# Nanobody mutations against a DUF1902 protein

The target is a DUF1902 domain-containing protein from Nitrobacteraceae, and the sequence shown may be just one domain of it. Its binding site combines strands, a partly hydrophobic loop and a helical surface rich in aspartate.

Target sequence: MSPLVIRVDYDEEAGVWVAQSDQIPLVTEADTFEILYRKMPDLIQDVLADNGDPRAGADVPFELITQSNAKPRFRVA

Starting nanobody (VHH): QVQLVESGGGLVQAGASLRLSCAASGSGVFARYAALGWYRQAPGKQRELVAAIYTGNGNTNYADSVKGRFTISRDRAKNMVYLQMNSLKPEDTAVYYCNFMRSRGSRAYFSWGQGTQVTVSS

Predicted complex (target, then binder):
């Protein structure tokens, strides 16, 4: 069974990290990655239970995945 | 508390189109980060996600079985969510449910509609 993929992006306007899944209808936000990570077990189980997903109540592996760009900064000297 | 009401179901022939509507109301419909979606359940099967739209960034997600045929959209001003279903097949026959999800702290909160029947005859 593949880990549940949770994509994480930073919302610049709101100043928070946003976590979303493409596999289950889960979305949440937090000030830091650490808070997102700690929230995931309960949130995932809540969504699975509400959806009637047979994985509810079992050990569900998940991954937090984020992407960013190493943008060039202003010219140095 | 969010309330959801579906409409637009019916009996159609294979290859036809239908548009489902979901009216959302109540406190919480304005959450910056929420998921609005359509699920379906056929007799003897588990309920499955069909399509979702995320209020924060407008991203959409589709089940593989409906990609290219179904489109989820949202009218933010009217608090409406739509599912345009094209090229319908008999295997699309199910009760379709609208769903709203948001989190507070480490817990998820949900609202479900009553469901609307879609029947696709061959």
């Amino acid at each position: 069974m593949s880990p549940l993929v949770i994509r994480v992006d930073y919302d610049e306007e709101a100043g928070v990290w946003v976590a979303q899944s493409d596999q289950i209808p889960l979305v949440t936000e937090a000030d830091t990655f650490e808070i997102l990570y700690r929230k995931m077990p309960d949130l995932i189980q809540d969504v699975l239970a509400d959806n009637g997903d047979p994985r509810a109540g079992a050990d569900v592996p998940f991954e937090l995945i984020t992407q960013s760009n190493a943008k060039p900064r202003f010219r140095v000297a | 508390q969010v309330q959801l009401v579906e409409s637009g179901g019916g009996l159609v022939q294979a290859g036809a189109s239908l548009r489902l509507s979901c009216a959302a109301s109540g406190s919480g419909v304005f959450a910056r980060y929420a998921a609005l979606g359509w699920y379906r359940q056929a007799p003897g099967k588990q309920r499955e996600l069909v399509a979702a739209i995320y209020t924060g960034n407008g991203n959409t997600n589709y089940a593989d079985s409906v990609k290219g045929r179904f489109t989820i959209s949202r009218d933010r001003a009217k608090n409406m969510v739509y599912l345009q279903m094209n090229s319908l097949k008999p295997e699309d026959t199910a009760v379709y449910y609208c769903n709203f999800m948001r989190s507070r702290g480490s817990r998820a909160y949900f609202s479900w509609g009553q469901g609307t029947q879609v029947t696709v005859s061959s």

Residues are numbered sequentially along each chain, without an antibody numbering scheme. Every structure and binding effect described here is predicted by computation, not measured. Each mutant is compared with the baseline, the best design up to that point.

## CDR3 and the target's helical surface

Problem: What does F110Y do in the binder's CDR3?

Solution: The modelled interface deteriorates sharply. F110 lies against target D46, V47 and D50, but the tyrosine mutant cannot be placed reliably, leaving no contacts to explain the loss. The starting design remains the baseline.

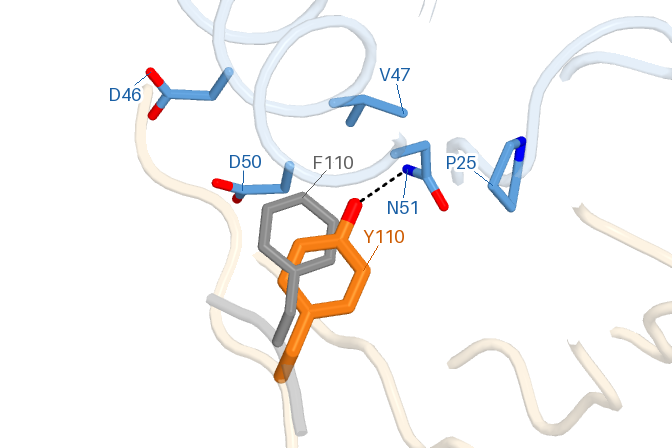
F110Y near target D46, V47 and D50, with the old side chain gray, the new one orange and target residues blue. Here and below, any dashes link polar atoms that lie close in one sampled model; some don't hold up in repeat predictions, and the text doesn't count them.

## CDR1 and CDR2 at the loop and strands

Problem: How does F30N/A35I in CDR1 fare?

Solution: The modelled interface improves, and both mutations enter the baseline. Binder position 30 makes no lasting contact as either residue. A35 touches target P25, while I35 also reaches L26 and V27. Filling this hydrophobic patch plausibly helps, though the pair cannot separate the two effects.

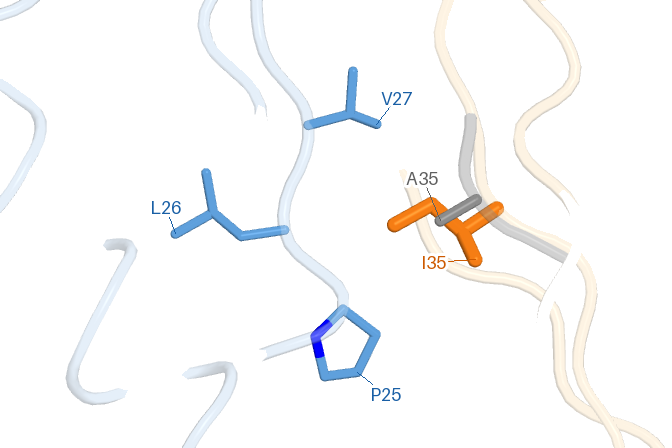
A35I beside target P25, L26 and V27.

Problem: What follows from G56Y in CDR2?

Solution: The modelled interface improves, so Y56 is carried forward. Glycine has no stable contact, whereas tyrosine hydrogen-bonds to target D9 and rests on D9, D11 and V18. A broad ring with a polar tip seems to suit this mixed surface, even though some binder contacts with target D46 and D50 disappear.

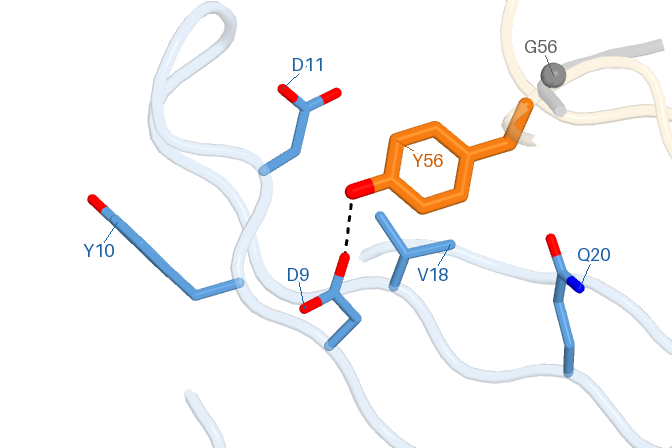
G56Y among target D9, D11 and V18.

## CDR3 and CDR2 across the site

Problem: How does M101P affect CDR3?

Solution: The modelled interface deteriorates greatly, and M101 stays. Methionine sits against target L26, while proline only grazes P25, and binder framework residue Y39 loses its hold on target N51. Proline's short reach and constrained backbone may both contribute.

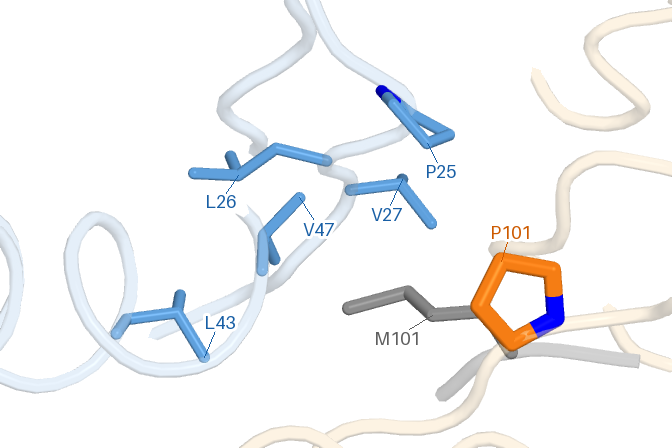
M101P near target P25 and L26.

Problem: What happens with Y56L/F110D, spanning CDR2 and CDR3?

Solution: A large deterioration of the modelled interface rules out the pair. L56 gives up tyrosine's contacts with target D9, D11 and V18 and merely brushes Q20. D110 loses phenylalanine's packing against target V47 and D50. Its negative charge may be unwelcome near the target's aspartates, but either mutation could be responsible.

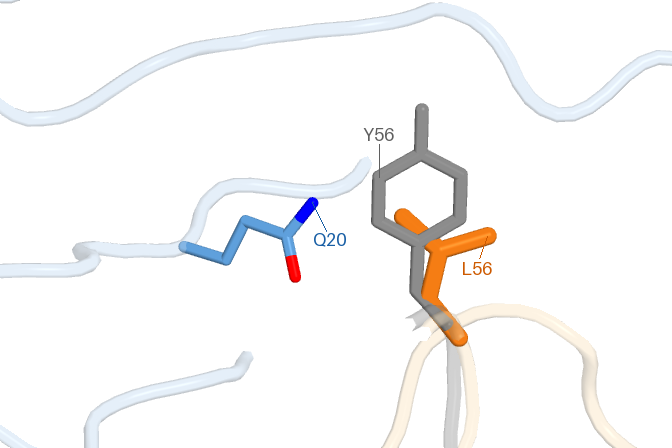
Y56L near target Q20, with the old binder superimposed on the new pose.

Problem: What is the effect of S103Y in CDR3?

Solution: The modelled interface deteriorates severely, so S103 is retained. Serine hydrogen-bonds to target T28, whereas tyrosine lies against V27, L43 and V47. Binder S106 loses its contacts with target K39 and L43, and binder R107 its salt bridge to D46. The bulky ring probably displaces this stretch of CDR3.

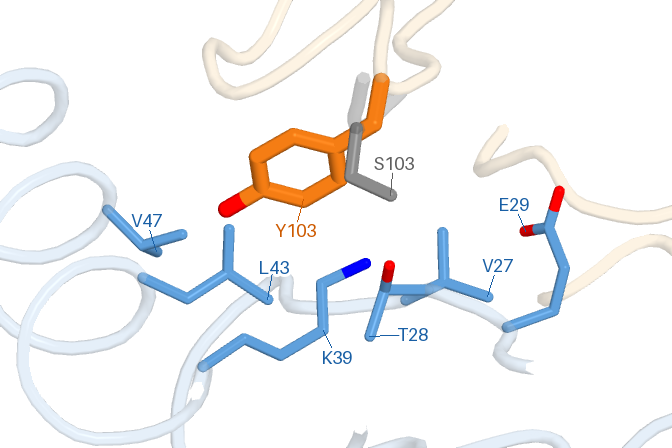
S103Y among target V27, T28, L43 and V47.

Problem: What does Y54D do in CDR2?

Solution: The modelled interface holds about level, and the baseline keeps Y54. Tyrosine rests on target Q20 and hydrogen-bonds to the S21 backbone. Aspartate instead hydrogen-bonds to Q20 and touches V27. With gains and losses elsewhere too, one set of contacts appears to replace another.

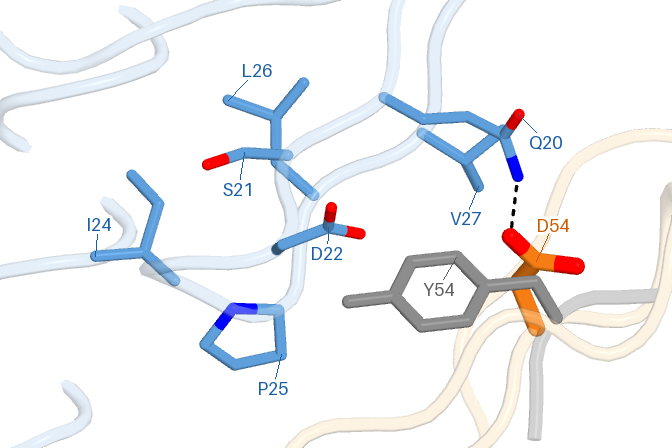
Y54D beside target Q20, S21 and V27.

## The strands and neighboring loops

Problem: How does R32H/Y33T in CDR1 compare?

Solution: The modelled interface deteriorates, and neither mutation is kept. R32 forms salt bridges with target D11 and E13, which H32 replaces with a hydrogen bond to D11. T33 loses tyrosine's hydrogen bond to D11 and contact with V16, but reaches V27 and hydrogen-bonds to E29. Binder Y56 also leaves target D9. Weaker pairing with this acidic patch is a plausible cause, though neither mutation is isolated.

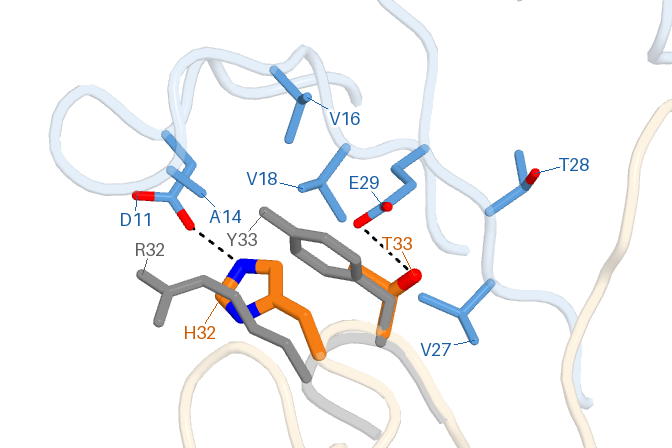
R32H/Y33T near target D11, V16, V18 and E29.

Problem: What comes of S103L in CDR3?

Solution: The modelled interface deteriorates steeply, leaving the baseline as it is. Leucine still touches target T28 but cannot make serine's hydrogen bond. Binder S106 again loses target K39 and L43, and binder A108 loses its backbone hydrogen bond to D46. Together with S103Y, this suggests that a small polar residue keeps CDR3 seated.

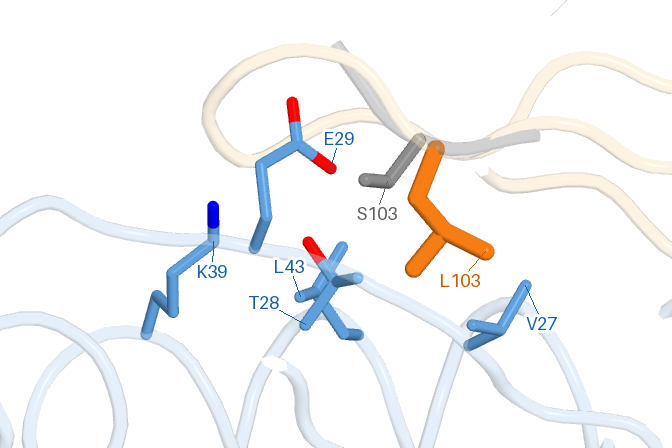
S103L near target T28, K39 and L43.

Problem: What does R32K/Y56A change across CDR1 and CDR2?

Solution: The modelled interface deteriorates, and the pair is dropped. K32 preserves arginine's salt bridge to target D11 but loses E13 and A14. A56 makes no persistent contact where tyrosine covers D9, D11 and V18. Both changes reduce coverage of this region, so both may contribute.

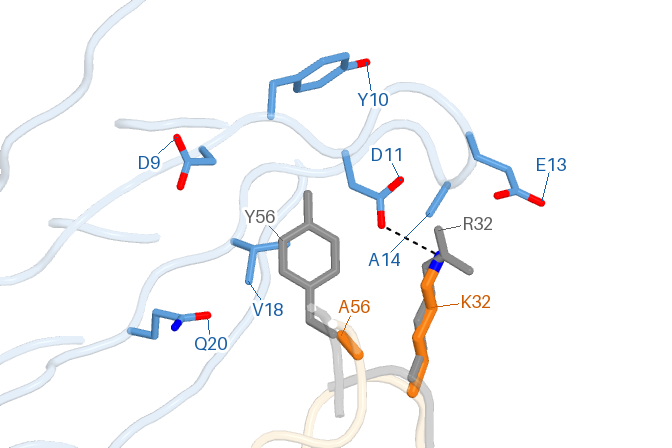
R32K/Y56A near target D9, D11, E13, A14 and V18.

Problem: How does N59Y in CDR2 turn out?

Solution: The modelled interface is essentially unchanged, and N59 remains. Asparagine skims target Q20, while tyrosine leans on D22. Contact with this loop aspartate apparently adds little.

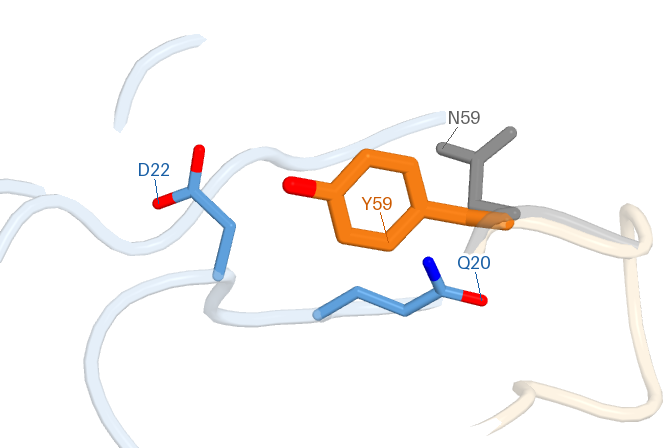
N59Y beside target Q20 and D22.

## Hydrophobic patches and their polar borders

Problem: What results from I35A/F110N in CDR1 and CDR3?

Solution: The modelled interface stays much the same, so the baseline stands. A35 only brushes target V27, whereas isoleucine covers P25, L26 and V27. N110 trades phenylalanine's packing for a hydrogen bond to target D50, and binder Y54 gains hydrogen bonds to the target backbone at I24 and L26. A loss and a gain may be cancelling.

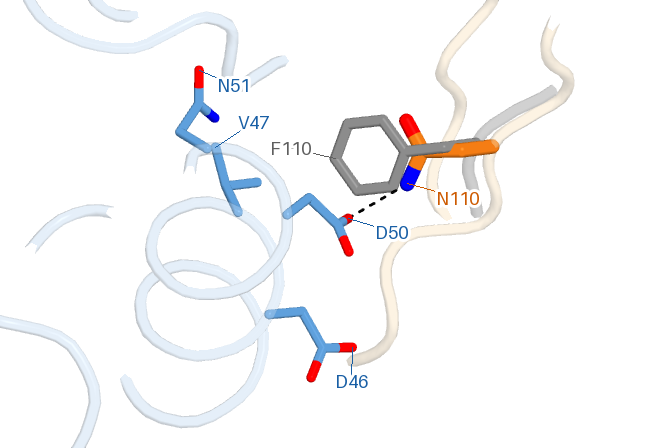
F110N near target V47 and D50.

Problem: How does Y56V fare in CDR2?

Solution: The modelled interface deteriorates, and Y56 is kept. Valine makes only glancing contact with target D11 and Q20, losing tyrosine's hydrogen bond to D9 and its packing across the strands. A short nonpolar side chain seems to lack both the reach and the hydrogen-bond donor useful here.

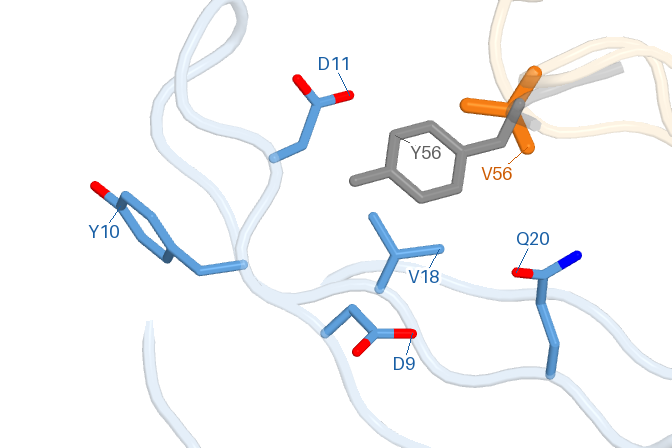
Y56V among target D9, D11, V18 and Q20.

Problem: What follows from Y33W in CDR1?

Solution: Y33 stays, as the modelled interface deteriorates. Tryptophan keeps tyrosine's packing on target V16, V18 and E29 and adds A14, but loses the hydrogen bond to D11. Binder Y56 also shifts from target D9 toward Q20 and V27. As with R32H/Y33T, replacing Y33 may unsettle its neighbor.

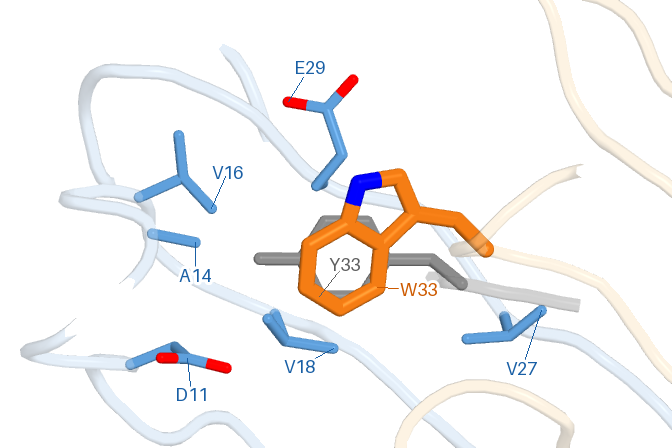
Y33W among target D11, A14, V16, V18 and E29.

Problem: What does I35L do in CDR1?

Solution: The modelled interface deteriorates, and the baseline retains I35. Leucine touches target P25 but loses L26 and V27. The two side chains are similar in size, so isoleucine's branch near the backbone probably fits this patch better.

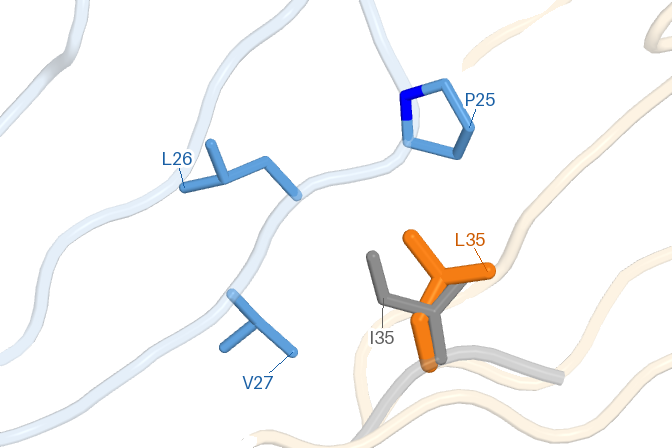
I35L beside target P25, L26 and V27.

Problem: What is the effect of F110N alone in CDR3?

Solution: The modelled interface improves, and N110 joins the baseline. Packing against target V47 and D50 gives way to a hydrogen bond with D50, while binder Y54 gains a hydrogen bond to the I24 backbone and contact with V27. A compact, neutral donor seems to suit this acidic surface. Since I35A/F110N brings no gain, the comparison also supports isoleucine over alanine at binder position 35.

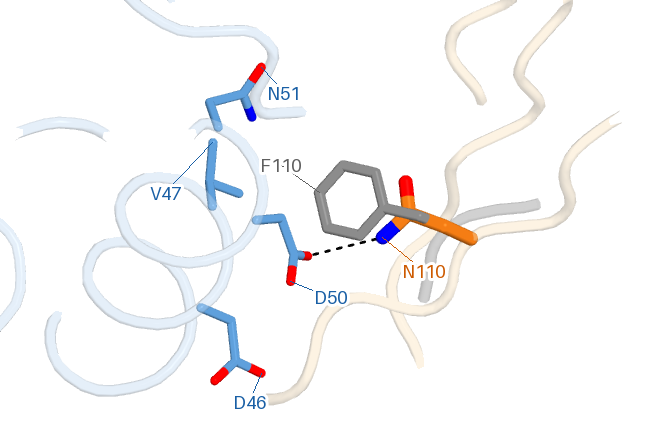
F110N near target D46, V47 and D50.

## What the target favors

The best design carries F30N/A35I/G56Y/F110N. Its modelled interface is confidently predicted and greatly improved over the start.

Final nanobody: QVQLVESGGGLVQAGASLRLSCAASGSGVNARYAILGWYRQAPGKQRELVAAIYTYNGNTNYADSVKGRFTISRDRAKNMVYLQMNSLKPEDTAVYYCNFMRSRGSRAYNSWGQGTQVTVSS

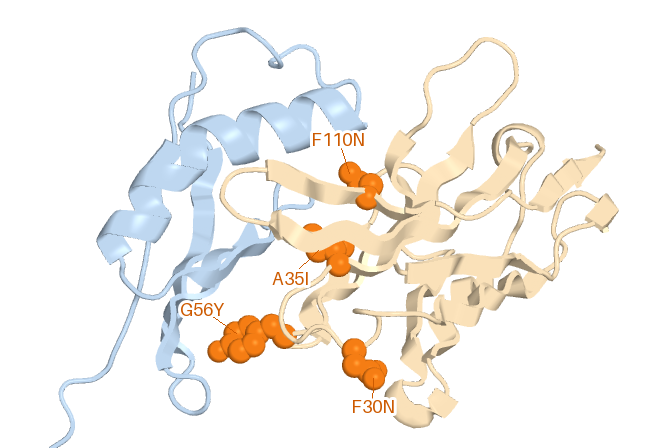
The final complex, with the target pale blue, the binder pale orange and side chains that differ from the start as orange spheres.

On the target's strands, the predictions favor tyrosines at binder positions 33 and 56, which cover valines while hydrogen-bonding to D11 and D9. Binder R32 pairs with target D11 and E13, although its replacements appear only in double mutants. The target's P25, L26 and V27 patch favors isoleucine at binder position 35 over alanine or leucine.

In CDR3, the predictions favor methionine over proline at 101, a small polar serine at 103 facing target T28, and a neutral asparagine at 110 facing target D50. Binder R107 forms salt bridges with the target's helical D42 and D46. Binder positions 54 and 59 tolerate the changes tried, and N30 has no demonstrated role.

The predictions argue against bulk at binder position 103, tryptophan at 33, short nonpolar side chains at 56 and tyrosine at 110. Aspartate at 110 is also suspect, though it is not tested alone.